Student: The target is a DUF3168 domain-containing protein from Pseudomonadota: MRTTVYARLFDRLADLIPSLQSAHAGAVFCAPPRIPDDMAVYCHIAAVEGDMRLIELADDNQKKGAVMPAPWLKLRVDMANKLAEVLEMEDTFGYQVIYTGGSAVNPRRAQINMFAMNWLQVMVNFELCFQPADVSVAA

The starting minibinder is: GLRERIKEYERQLLELIKEVQKILPGSGGEYALKRALRIMEKVVENADKESDEEVLDRLEHLIELAESVVKSFKKDMEEFKKEQ

The predicted pose of the binder on its target:
């Protein structure tokens, strides 16, 4: 059992995105719904720099093409140390950034990472699996 | 009958949502359960396109998933408390 929320976030991401290790920047993955009438979830690999990745997760809401459907998460993933953390989050209640400049850290850092862990665990419970997607077709 | 069974599943899901809201409103668990409620509503809206058995099987499966979400959510919240 991994003891930190950051280690558990990574473990859930690795379970959900089998191709995470080999993914390139710009790649898009889709987890199709396993339940009729549910929505898909999308993962965008925003950047890859060595063992570090920036990824974005969002569900496919009613307004396709929306830049920031709710919820939306941006995470930093460390493949070498097997850790992940939320950098940014948006939902119907607002937008949050964890590191705002200098040494400032959002006092809700732990709660926001807990939200991410909850949501990823739900995807695991629903047996979702992210597969490569063609963004030009999804538009 | 079918209508009575659907009402019972809806009641169960609403109670699960309230349970999660009491622990942490705005959580990933609450979001997931509200999506499940939306799915349930669509299954009911399209119930005439399937047999009663098929509709009830879908709703039962949905409730089982919702219950697993609440179980995992409570475990996650216990682990969160230990980390503070």

Tutor: All structures and outcomes here are computed predictions, untested by experiment.

Student: Binder V69 rests against target V122. How does V69M affect recognition?

Tutor: Predicted recognition suffers badly, and no reliable binding pose emerges. Methionine may be too long for this spot.

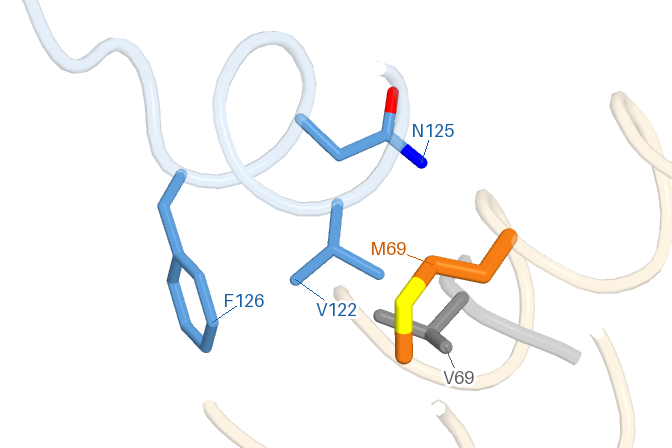
V69M beside target V122, N125 and F126, with the old side chain gray, the new one orange and target residues blue. The close-ups each come from a single predicted structure, whose polar contacts are dashed; a bond that most other predictions lack is treated as absent in the text.

Student: Binder I39 touches target D38, and binder L65 touches target I35 and F126. Any benefit from I39E with L65I?

Tutor: None, the pair is a large predicted liability, leaving the pose uncertain. Glutamate may be repelled by the target's acidic loop, though neither mutation is isolated.

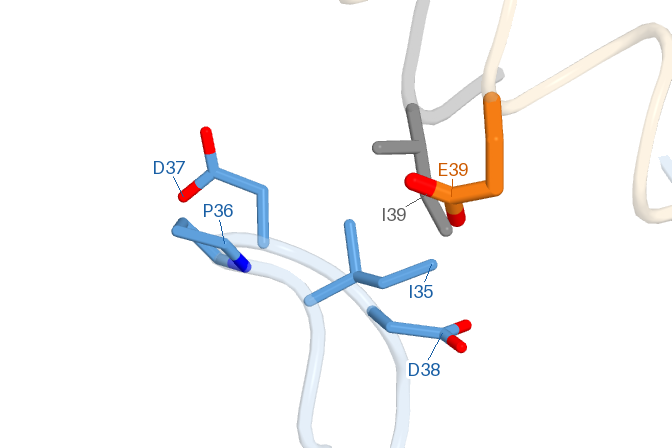
I39E beside target I35, P36, D37 and D38.

Student: Binder S72 touches target Q121 and hydrogen-bonds to N125. How would S72N change engagement?

Tutor: It greatly weakens modelled engagement. Asparagine keeps both contacts, while binder S68 loses its backbone hydrogen bond to target N125 and binder R58 gains a salt bridge to target D37. These shifts hardly explain so large a drop.

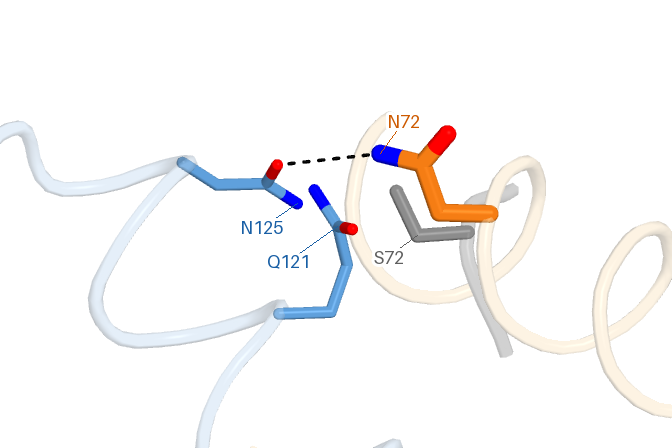
S72N beside target Q121 and N125.

Student: Binder E79 only grazes target R8. What does E79I do for recognition?

Tutor: Predicted recognition improves, making this the best design so far. Isoleucine packs against R8, and binder R58 forms a salt bridge with target D37. Covering arginine's hydrocarbon stem may be worth more than a loosely placed opposite charge.

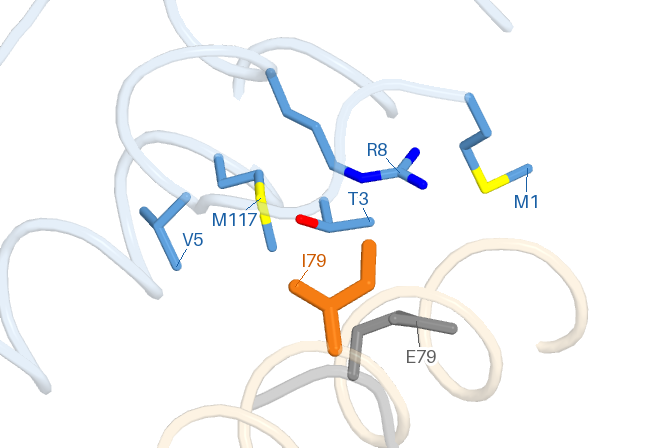
E79I beside target T3, V5 and R8.

Student: Binder D76 forms a salt bridge with target R12, touches M117 and hydrogen-bonds to N118. Any benefit from adding D76F?

Tutor: No, it is a severe predicted liability, with no dependable pose. Phenylalanine can make neither polar interaction, which probably accounts for the loss.

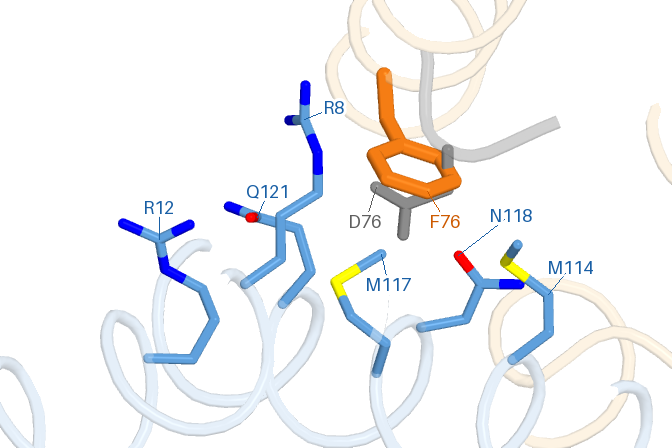
D76F beside target R12, M117 and N118.

Student: Binder E10 has no lasting target contact, and binder R38 brushes target M68. How would E10R with R38A change engagement?

Tutor: Predicted engagement is essentially unchanged, so neither is kept. R10 still lacks a steady partner, and A38 touches target V67. Binder G28 gains a backbone hydrogen bond to target N118, and binder Y31 reaches target A70. Neither replaced side chain seems essential.

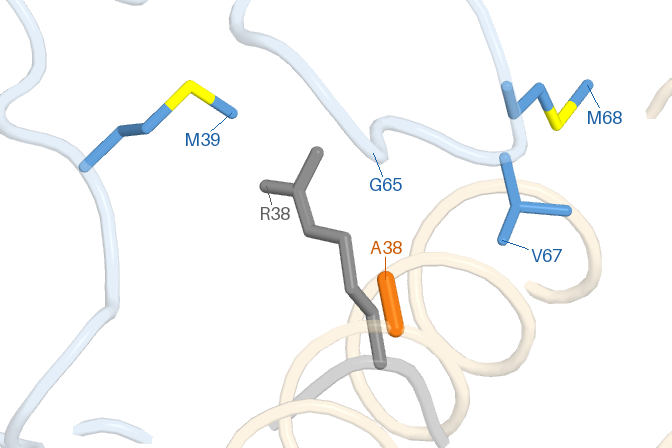
R38A beside target V67 and M68.

Student: Binder Y31 hydrogen-bonds to target D59 and lies against P71, F115 and W119, while binder M77 touches target M114. How do Y31I and M77W together affect recognition?

Tutor: Predicted recognition falls sharply, and the binder cannot be placed with confidence. Losing tyrosine's ring and hydroxyl could be responsible, as could crowding by tryptophan.

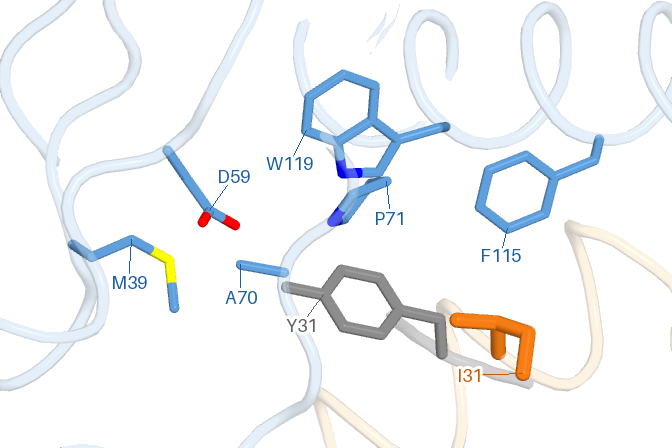
Y31I beside target D59, P71, F115 and W119.

Student: Binder L65 meets target I35 and F126, and binder D76 meets target R12, M117 and N118. Any benefit from L65M with D76H?

Tutor: None. Predicted binding is far worse, with no clear pose. Histidine lacks aspartate's negative charge, a plausible cause, though methionine may contribute.

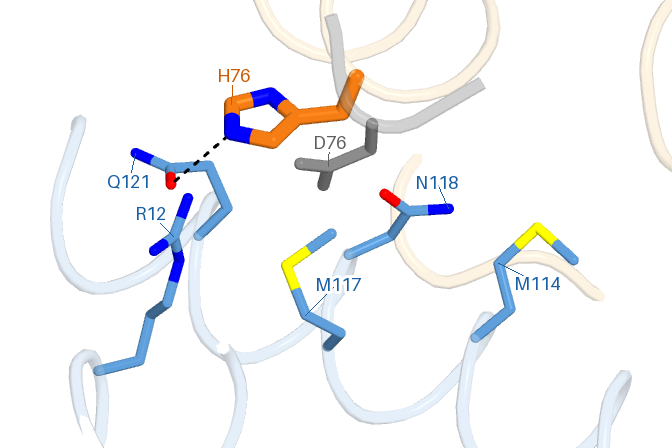
D76H beside target R12, M117 and N118.

Student: Binder G29 scarcely reaches target N118. How would G29F change engagement?

Tutor: It weakens modelled engagement greatly. The ring packs against N118, but binder Y31 and R35 lose their bonds to target D59, and R35 also loses its hydrogen bond to the target's M39 backbone. New contacts with target P69 and W119 suggest that the bulk displaces this helix.

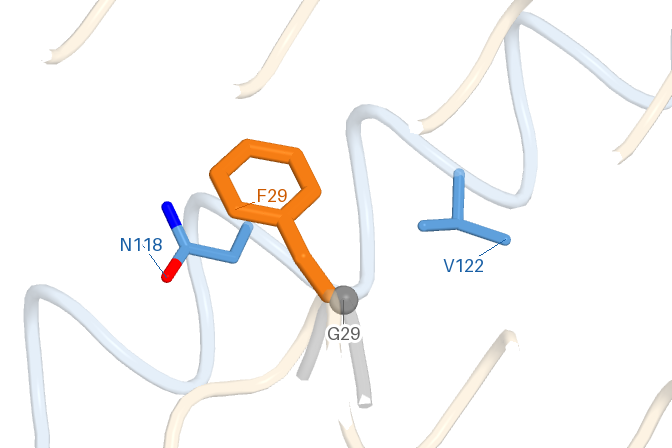
G29F beside target N118 and V122.

Student: Binder G26 skims target F115, and binder V69 sits against target V122. What happens to recognition with G26R and V69E?

Tutor: Predicted recognition suffers. R26 touches target F93 but approaches the like-charged R108. E69 still meets V122 and hydrogen-bonds to target N125, while binder S68 loses its backbone bond there. Charge repulsion or partial burial of glutamate could be the cost.

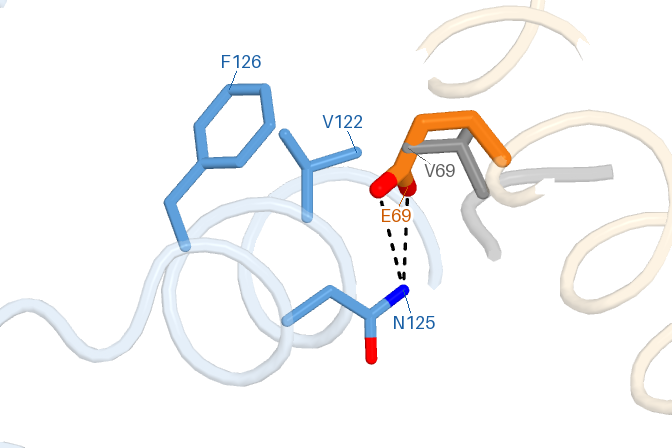
V69E beside target V122, N125 and F126.

Student: Binder R35 forms salt bridges with target D38 and D59, and binder D76 with target R12. Any benefit from R35Y with D76I?

Tutor: No, they are a major predicted liability, and the pose is unresolved. Both remove charges that complement the target, so either could be responsible.

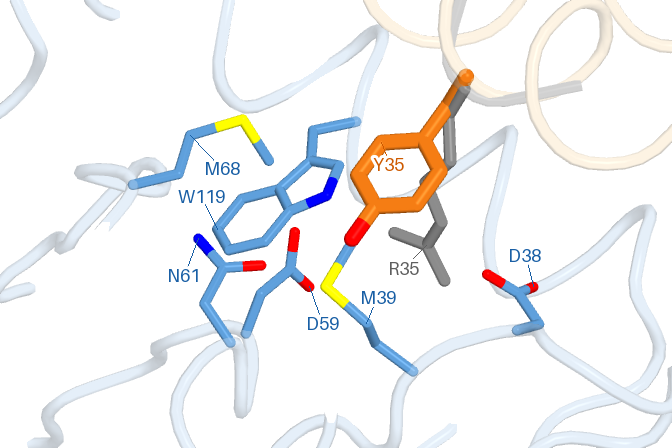
R35Y, laid onto the earlier design's pose, beside target D38, M39 and D59.

Student: Binder G29 grazes target N118, and binder F80 rests on target A110 and M114. How would G29A with F80L change engagement?

Tutor: It greatly strengthens predicted engagement, and both join E79I in the best design so far. A29 lightly touches target N118 and V122, while L80 nestles among target V5, M114 and M117. Binder D76 trades its N118 hydrogen bond for a salt bridge to target R8. Alanine may steady its helix and leucine may fit the nonpolar patch better, but their contributions cannot be separated.

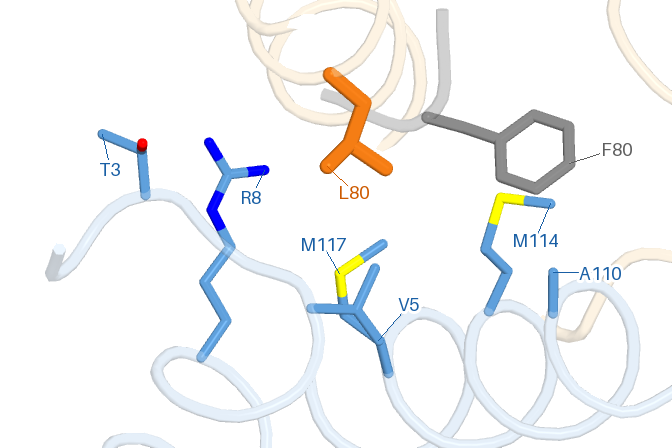
F80L beside target V5, A110, M114 and M117.

Student: Binder F73 lies against target N118. How does F73W affect recognition?

Tutor: Predicted recognition suffers heavily, with no trustworthy pose. The larger ring system probably lacks room against the target helix.

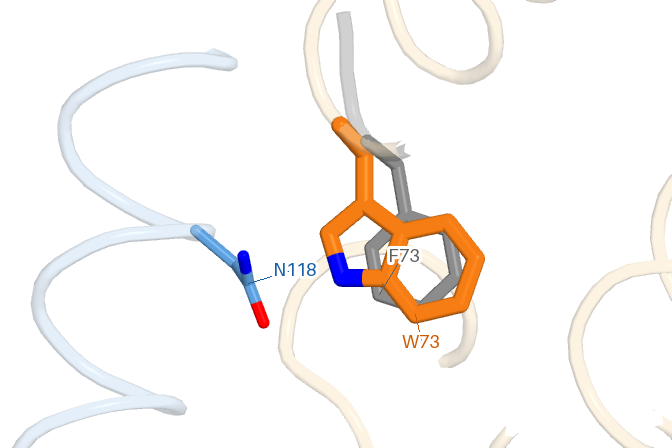
F73W, laid onto the earlier design's pose, beside target N118.

Student: Binder S68 makes a backbone hydrogen bond to target N125, and binder I79 touches target T3 and R8. Any benefit from S68H with I79F?

Tutor: None, this variant is predicted to bind far worse. H68 touches N125 without that bond, while F79 keeps both neighbours. The lost bond or the added bulk at either position may matter.

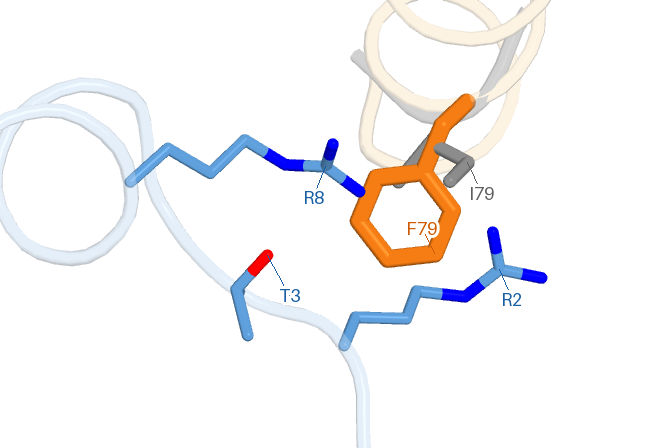
I79F beside target R2, T3 and R8.

Student: Binder L65 contacts target I35 and F126, and binder I79 contacts target T3 and R8. How would L65I with I79E change engagement?

Tutor: It weakens predicted engagement. I65 keeps the same partners, while E79 replaces its packing with a salt bridge to R8. That fits the earlier preference for isoleucine at 79, although altered branching at 65 could also hurt.

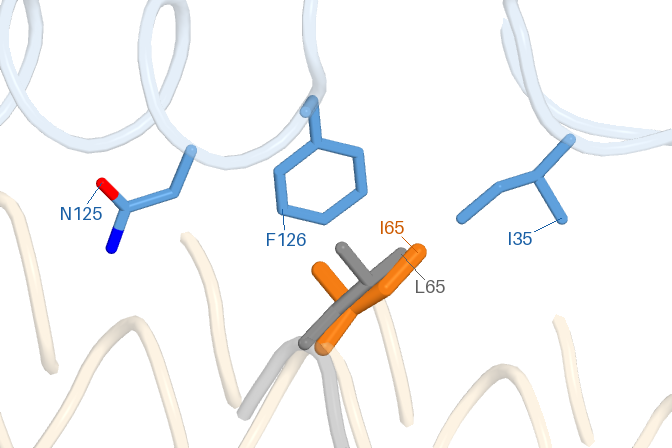
L65I beside target I35, N125 and F126.

Student: Binder A29 brushes target N118 and V122, and binder A36 has no consistent target contact. What do A29T and A36L do for recognition?

Tutor: Predicted recognition improves, and both are kept. T29 still makes only light contact, while L36 reaches target F126. Binder Y31, R38 and I39 gain contacts with target M68, V67 and I35, respectively. Leucine plausibly extends the nonpolar interface, though no variant isolates it.

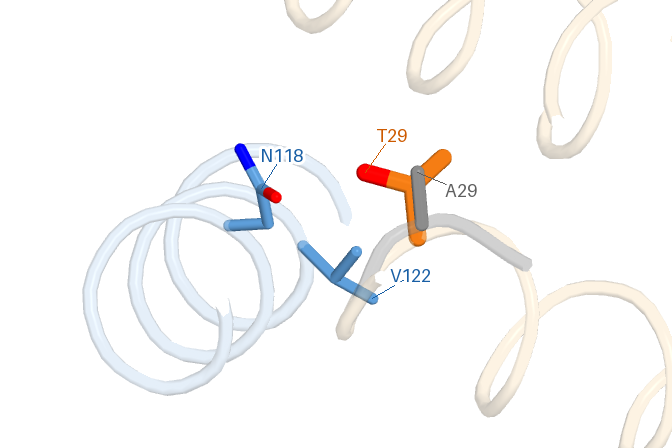
A29T beside target N118 and V122.

Student: Which design is best overall?

Tutor: The one carrying G29T, A36L, E79I and F80L, predicted to bind far better than the start: GLRERIKEYERQLLELIKEVQKILPGSGTEYALKRLLRIMEKVVENADKESDEEVLDRLEHLIELAESVVKSFKKDMEILKKEQ

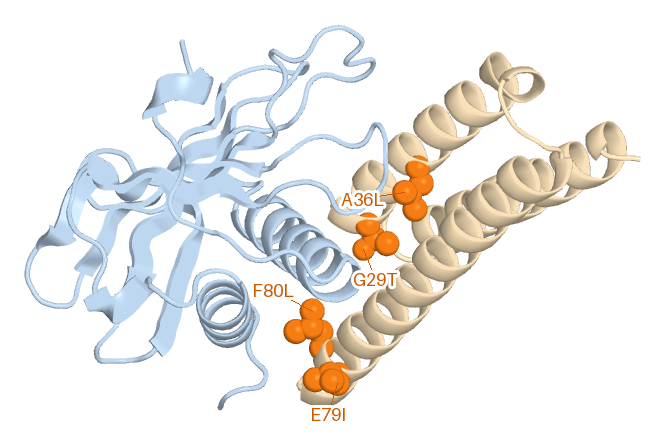
The final complex, with the target pale blue, the binder pale orange and side chains that differ from the start as orange spheres.

Student: What does this target want from a binder?

Tutor: The predictions favor polar anchors amid closely fitted packing. Binder Y31 offers a ring to target P71, F115 and W119 and a hydrogen bond to D59. Positive binder R35 meets target D38 and D59, and negative binder D76 meets target R8 and R12.

Around these, they favor binder L36, L65 and V69 against target F126, small S68 and S72 beside target N125, and F73 against target N118. Aliphatic binder I79 and L80 suit the patch around target T3, V5, R8 and M117, and binder position 29 accepts alanine or threonine.

They disfavor removing the anchors, placing a large ring at 29, or enlarging 69, 72 or 73. Acid at binder position 39 and extra bulk at 68, 77 or 79 also look risky, though that evidence comes only from paired mutations.